# Mutating a nanobody against a PqqD family protein

A glycine in a β-strand marked the binding site on the target, a PqqD family protein from a Desulfobacterales bacterium. With no side chain to offer, it met the binder, a 116-residue nanobody, through its backbone. All structures and changes in binding described here were computed, and none was confirmed by measurement.

Target sequence: MTLSDTTKVSVSDHTLTQNVRGETVMLNLDSECYFGLDKVGTRMWTVLCETESIQKAYETLKDRYDVAADVLRSDLVDFVEKMAGHGLLELHDK

Starting nanobody: EVKLVESGGGLVQPGGSLRLSCAASGSISDFDVMGWYRQTPGKQRDLVADIYRTGLMVYGDSVKGRFTISRDNTKNTVYLQMNSLKPEDTAVYYCYGIDRSGRTYWGQGTQVTVSS

Modelled complex:
């Protein structure tokens, strides 16, 4: 893993989003690629955008869902890495 | 060993719609990613769409917001809704999946033909 719990995140300024019935449709304006988030992905996205912190997002999601702590952390890190790799999130080391 | 079986292909007019299904013989929750590739004669396989276990869906450039991938974990099935179909969408569509151990599974393919 290349991300740490202290890593901060922000929404890319060049991403257009629209929520449709609890799911998200996304367009990266730089790459012109389309993306989507299902209900699970939309919840992770929403909490990440609100908290701007992997650690705080993890704490918020764990409090709300009955998921093993190591599975949730692994999934959240993978999600952030994939989203950043597609230019949908920006990562900041502090 | 999980098997993937595609269905829903066929002949459709330009501007029409089709819905492809990919039924798995086991739990699709065990896959890190599932999705669709397509193959036209004389060309390399194109990524059509991926869906990750975490809920991220990634679409290939060639589908330009016309296709939607989805899944139903209770039916162990992944779907591809294809709208506004064009003749250049004509291809064999393959379902695939990669499990948590990195093993890749492919379906047999289903033909989609878009012609007037």
């Amino acid at each position: 893993m290349t991300l740490s719990d202290t890593t901060k995140v922000s929404v890319s300024d060049h991403t257009l989003t629209q929520n449709v019935r609890g799911e998200t449709v996304m367009l990266n304006l730089d790459s012109e690629c389309y993306f989507g988030l299902d209900k699970v992905g939309t919840r992770m996205w929403t909490v990440l955008c609100e908290t701007e912190s992997i650690q705080k997002a993890y704490e918020t999601l764990k409090d709300r869902y009955d998921v093993a702590a190591d599975v949730l952390r692994s999934d959240l890190v993978d999600f952030v890495e994939k989203m950043a790799g597609h230019g949908l999130l920006e990562l900041h080391d502090k | 060993e999980v098997k993937l079986v595609e269905s829903g292909g066929g002949l459709v007019q330009p501007g029409g719609s089709l819905r492809l299904s990919c039924a798995a013989s086991g739990s699709i929750s065990d896959f890190d990613v599932m999705g669709w590739y397509r193959q036209t004669p004389g060309k390399q396989r194109d990524l059509v769409a991926d869906i990750y276990r975490t809920g991220l869906m990634v679409y290939g450039d060639s589908v330009k917001g016309r296709f939607t991938i989805s899944r139903d974990n209770t039916k162990n099935t992944v779907y591809l809704q294809m709208n506004s179909l064009k003749p250049e969408d004509t291809a064999v569509y393959y379902c695939y999946g990669i499990d948590r151990s990195g093993r890749t599974y492919w379906g047999q393919g289903t033909q989609v033909t878009v012609s007037s």

Residues are numbered sequentially along each chain, without an antibody numbering scheme. In the binder's CDR2, G55, M57 and Y59 made backbone hydrogen bonds to target D38, G36 and Y34, respectively, while Y52, T54, L56 and V58 packed against the target. Binder R53 and framework R71 formed salt bridges with target D75 and D38. Each round began from the best design so far, called the parent.

## Round 1: Y52T

Carrying Y52T, the binder was predicted to interact with the target much more weakly than the parent did. The tyrosine had rested against target K82, and the variant could not be placed with confidence. Threonine was probably too short to replace a ring lying along the lysine's hydrocarbon chain.

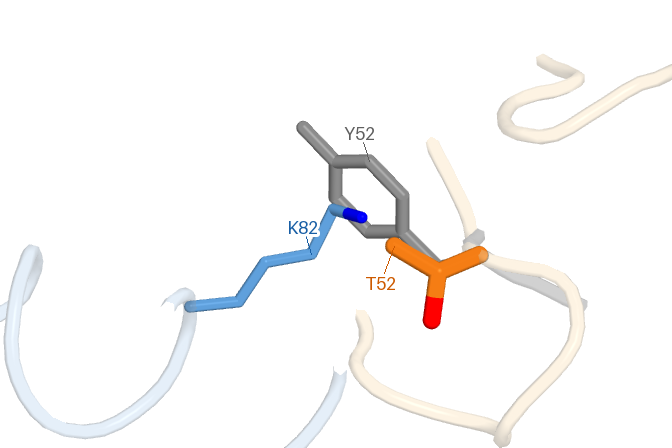
Y52T beside target K82, with the old side chain gray, the new one orange and target residues blue. Here and below, any dashes link polar atoms that lie close in one sampled model; the discussion ignores those that don't recur across predictions.

## Round 2: Y52D+T54G

With Y52D+T54G in place, the binder was expected to bind far more loosely. No reliable pose emerged. The mutations removed both the ring against target K82 and the threonine against target M44, D75 and F79, so their costs could not be separated.

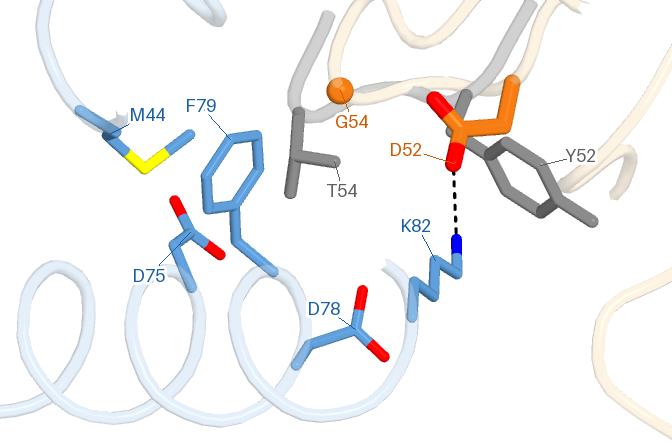
Y52D+T54G with target M44, D75, D78, F79 and K82.

## Round 3: M57L

Introduced into this binder, M57L was a predicted improvement and gave the new parent. Leucine kept the backbone bond to target G36 and the packing against G36 and L37, but no longer touched D38. Binder T54 also lost contact with target M44. A shorter, less flexible side chain may have suited this stretch of strand.

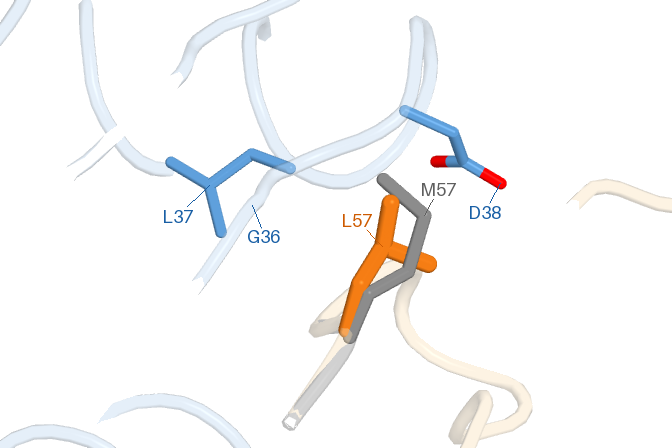
M57L beside target G36, L37 and D38.

## Round 4: Y52M

In the Y52M variant, the modelled interaction was greatly weakened. Without the tyrosine against target K82, the binder's placement became uncertain. Methionine is long and nonpolar, so hydrophobicity alone seemed a poor substitute for a flat ring with a polar tip.

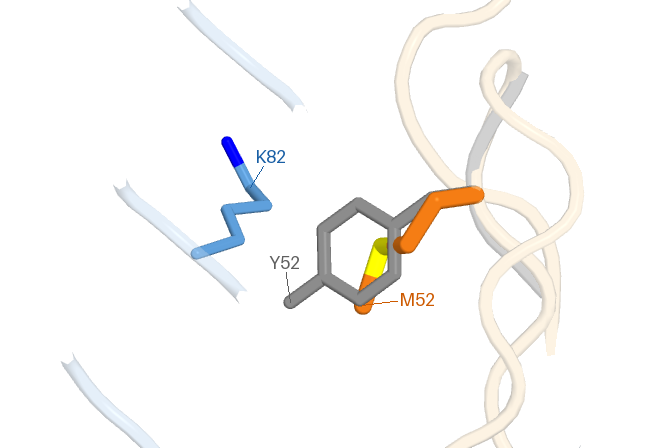
Y52M laid onto the parent's pose, beside target K82.

## Round 5: Y52Q

Carrying Y52Q, the binder formed a weaker predicted interaction than the parent. Glutamine hydrogen-bonded to target K82 where tyrosine had packed against it. That bond may explain why the loss was milder than with threonine or methionine.

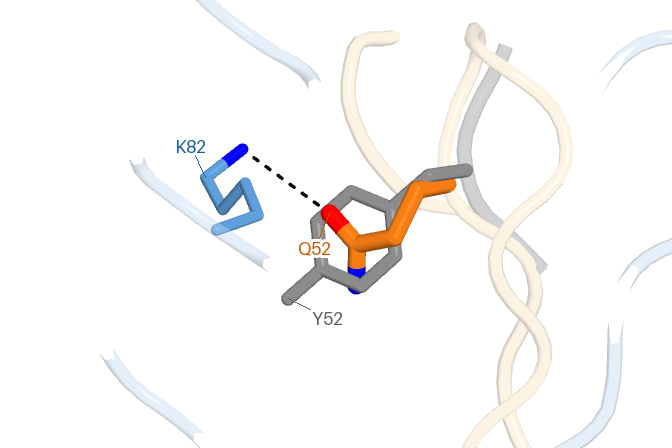
Y52Q beside target K82.

## Round 6: Y59L

Once Y59L was made, the binder was computed to bind much more loosely. Tyrosine had packed against target Y34 and F35 and made a backbone bond to Y34. Leucine held no lasting contact, and binder V58 lost target H86. The ring apparently helped hold this end of the segment in place.

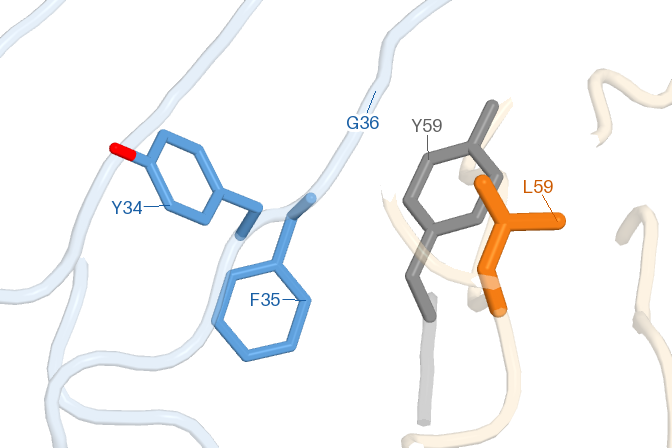
Y59L with target Y34, F35 and G36.

## Round 7: Y52Q+L56D

Introduced together, Y52Q+L56D were a large predicted setback. The variant had no dependable pose. Since Y52Q alone had cost less, L56D probably added to the damage by putting a charge where leucine had packed against target L37, K82 and M83, a largely nonpolar surface.

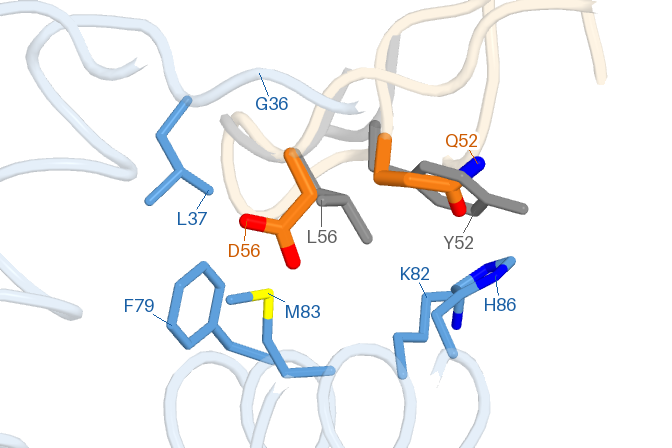
Y52Q+L56D laid onto the parent's pose, near target L37, F79, K82, M83 and H86.

## Round 8: V33K+L57I

In the V33K+L57I variant, the predicted interaction was strengthened, and both mutations were carried forward. Isoleucine kept the backbone bond and packing at target G36 but gave up target L37. Binder position 33, in CDR1, had no stable target contact before or after. The contacts did not explain the gain, and neither mutation could be credited alone.

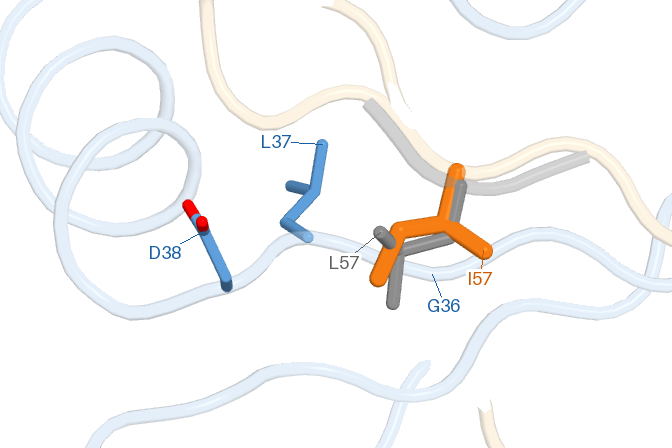
L57I beside target G36, L37 and D38.

## Round 9: G55D

Carrying G55D, the binder formed a far weaker modelled interaction than the parent. Glycine had bonded to the backbone of target D38, whereas the variant could not be positioned reliably. Aspartate probably crowded this close approach and may also have been repelled by D38.

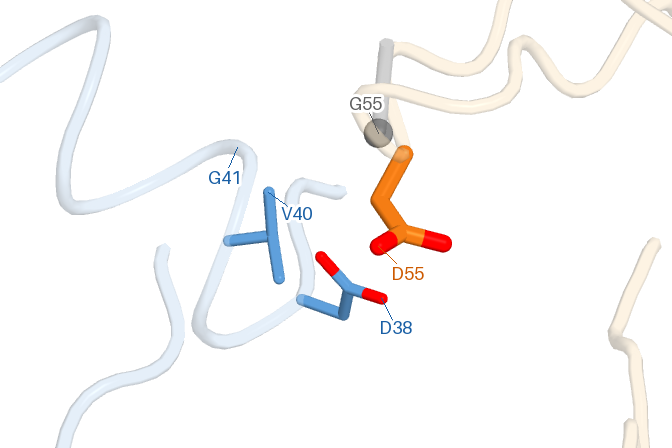
G55D near target D38, V40 and G41.

## Round 10: S29L+I57L

With S29L+I57L, the binder was predicted to bind about as before, and the parent was retained. Position 29, in CDR1, made no persistent target contact with either side chain. Leucine at 57 regained target L37, while binder Y59 lost its backbone bond to target Y34. Unless S29L masked a difference, leucine and isoleucine served similarly.

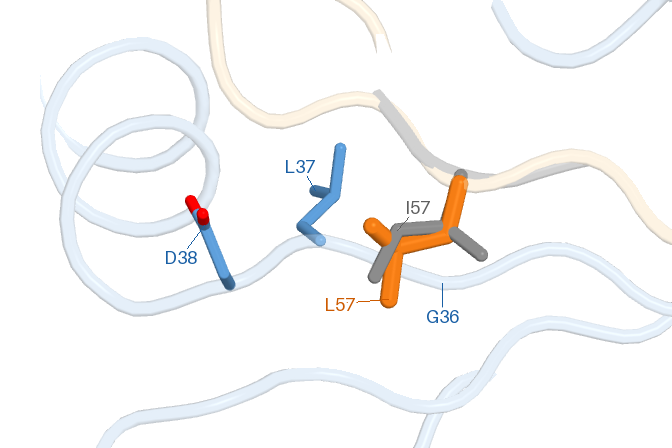
I57L beside target G36, L37 and D38.

## Round 11: I57F

Introduced into the parent, I57F was a major setback for computed binding. Phenylalanine kept the contacts with target G36 and reached D38. Binder Y52 gained a hydrogen bond to target H86, and L56 touched target F35. However, binder T54 lost a backbone bond that the parent made to target G41, and binder D32 came near the like-charged target D78. The bulky ring may have disturbed the seating of the whole loop.

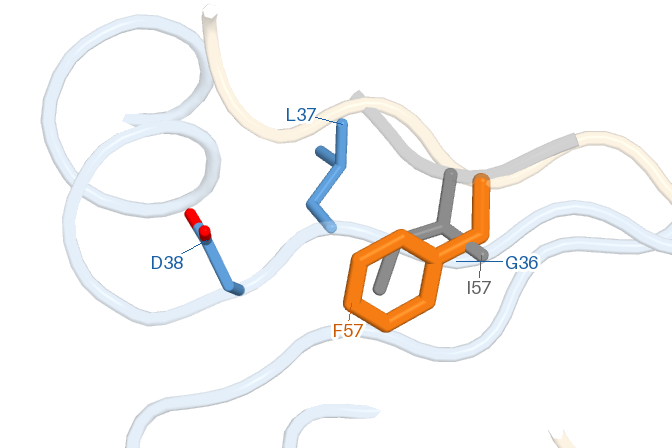
I57F beside target G36, L37 and D38.

## Round 12: G55W

In the G55W variant, the predicted interaction was sharply weakened. Tryptophan kept the backbone bond to target D38 and packed against target M44, D78, F79 and K82, but the binder shifted. Although binder Y52 and L56 gained contacts, R53 lost its salt bridge to target D75, and T54 lost target G41 and D75. Making room for the ring evidently cost more than the new packing returned.

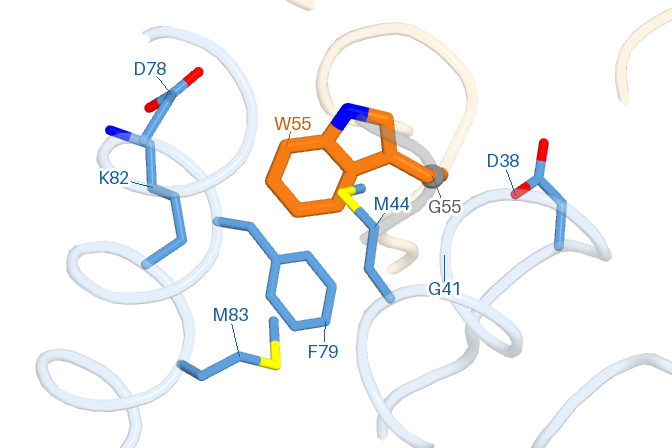
G55W among target D38, G41, M44, D78, F79, K82 and M83.

## Round 13: I57M+Y59W

Carrying I57M+Y59W, the binder was expected to interact far more weakly than the parent. Both positions kept their backbone bonds, with methionine adding target L37 and D38 and tryptophan adding target G36. Other gains included a salt bridge from binder D32 to target K82. These may have been outweighed by the loss of binder R71's salt bridge to target D38 and T54's bond to target G41. Neither mutation's share was isolated.

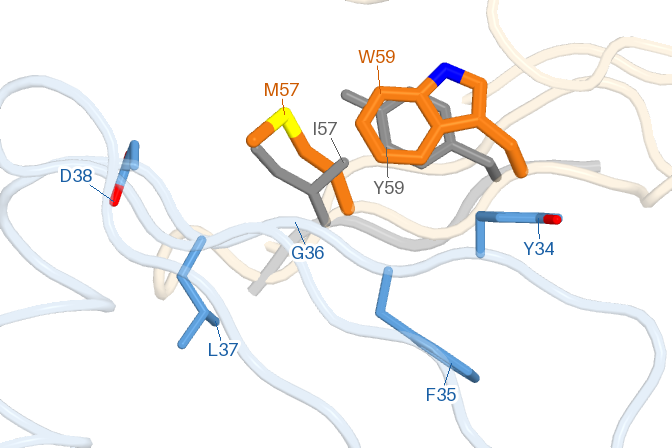
I57M+Y59W along target Y34, F35, G36, L37 and D38.

## Round 14: L56F

Once L56F was made, the binder was predicted to bind more tightly, and this variant became the parent. Leucine had by now been touching target L37, F79, K82 and M83. Phenylalanine kept these and reached target F35, H86 and L88, probably filling the mostly hydrophobic space between strand and helix more completely.

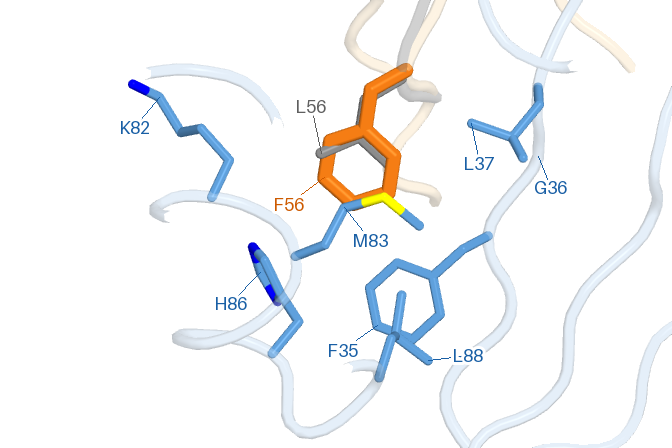
L56F among target F35, L37, K82, M83, H86 and L88.

## Round 15: G55A+V58P

Introduced together, G55A+V58P were a severe setback for modelled binding. Glycine had bonded to target D38 and valine had packed against target F35 and H86, but the variant found no convincing pose. Alanine may have crowded the loop, proline may have distorted the strand, or both.

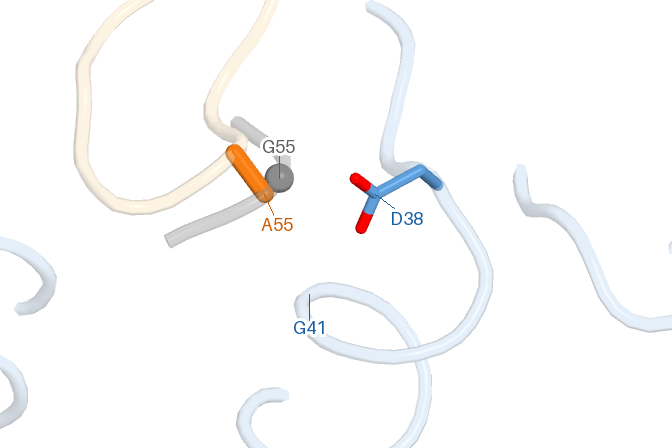
G55A near target D38 and G41.

## Round 16: F56Y

In the F56Y variant, the computed interaction was greatly weakened. Tyrosine kept all of phenylalanine's neighbors and added a hydrogen bond to target H86, while binder I57 gained target L37. The contacts alone did not account for the loss. One possibility was that burying a hydroxyl in nonpolar surroundings cost more than its bond repaid.

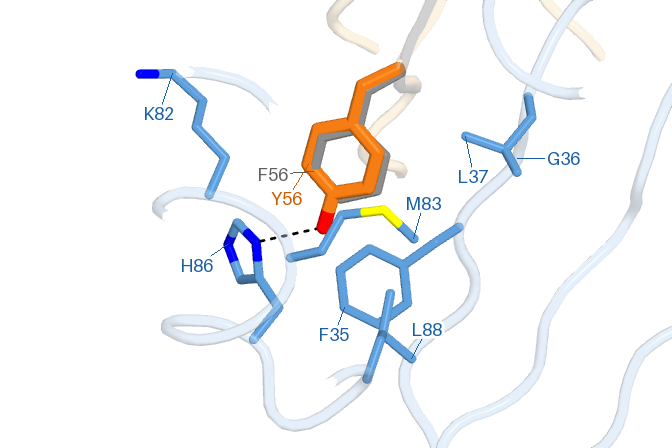
F56Y among target F35, L37, K82, M83, H86 and L88.

## Round 17: Y59R

Carrying Y59R, the binder formed a much weaker predicted interaction than the parent. Arginine only grazed target Y34, losing the backbone bond to it and the packing against target Y34 and F35. Like leucine, it seemed unable to replace a ring on this aromatic patch.

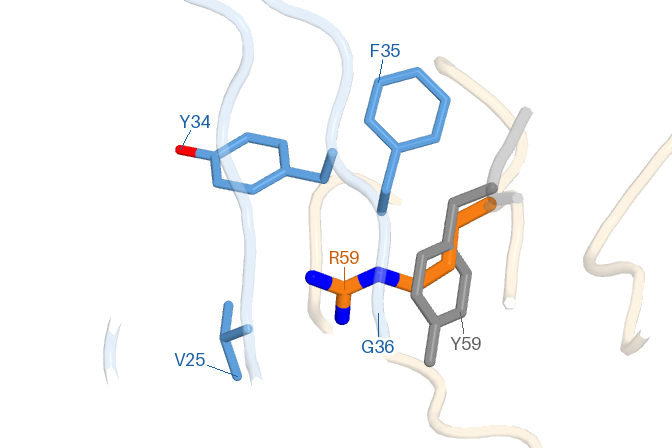
Y59R with target V25, Y34, F35 and G36.

## The final design: V33K+L56F+M57I

The best design came from round 14 and carried V33K+L56F+M57I relative to the start, position 57 having passed through leucine. Its interface was modelled with confidence, and its predicted binding was far better than that of the starting nanobody.

Final sequence: EVKLVESGGGLVQPGGSLRLSCAASGSISDFDKMGWYRQTPGKQRDLVADIYRTGFIVYGDSVKGRFTISRDNTKNTVYLQMNSLKPEDTAVYYCYGIDRSGRTYWGQGTQVTVSS

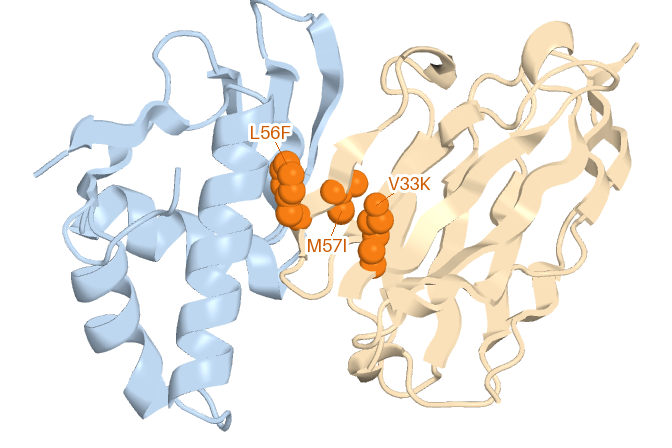
The final complex, with the target pale blue, the binder pale orange and side chains that differ from the start as orange spheres.

The predictions favored a CDR2 whose backbone paired with target G41, D38, G36 and Y34 through binder positions 54, 55, 57 and 59. On that frame, they preferred phenylalanine at 56 for the hydrophobic pocket, isoleucine or leucine at 57, glycine at 55, and tyrosines at 52 and 59. The best design also retained the packing of T54 and V58 and the salt bridges of R53 and R71, though none of these residues was mutated alone. The contribution of binder K33 remained unresolved.

The predictions disfavored a side chain at 55, a hydroxyl or negative charge at 56, methionine or a bulky ring at 57, and replacement of either tyrosine. Extra contacts were a poor trade when they came at the expense of the loop's backbone bonds or salt bridges.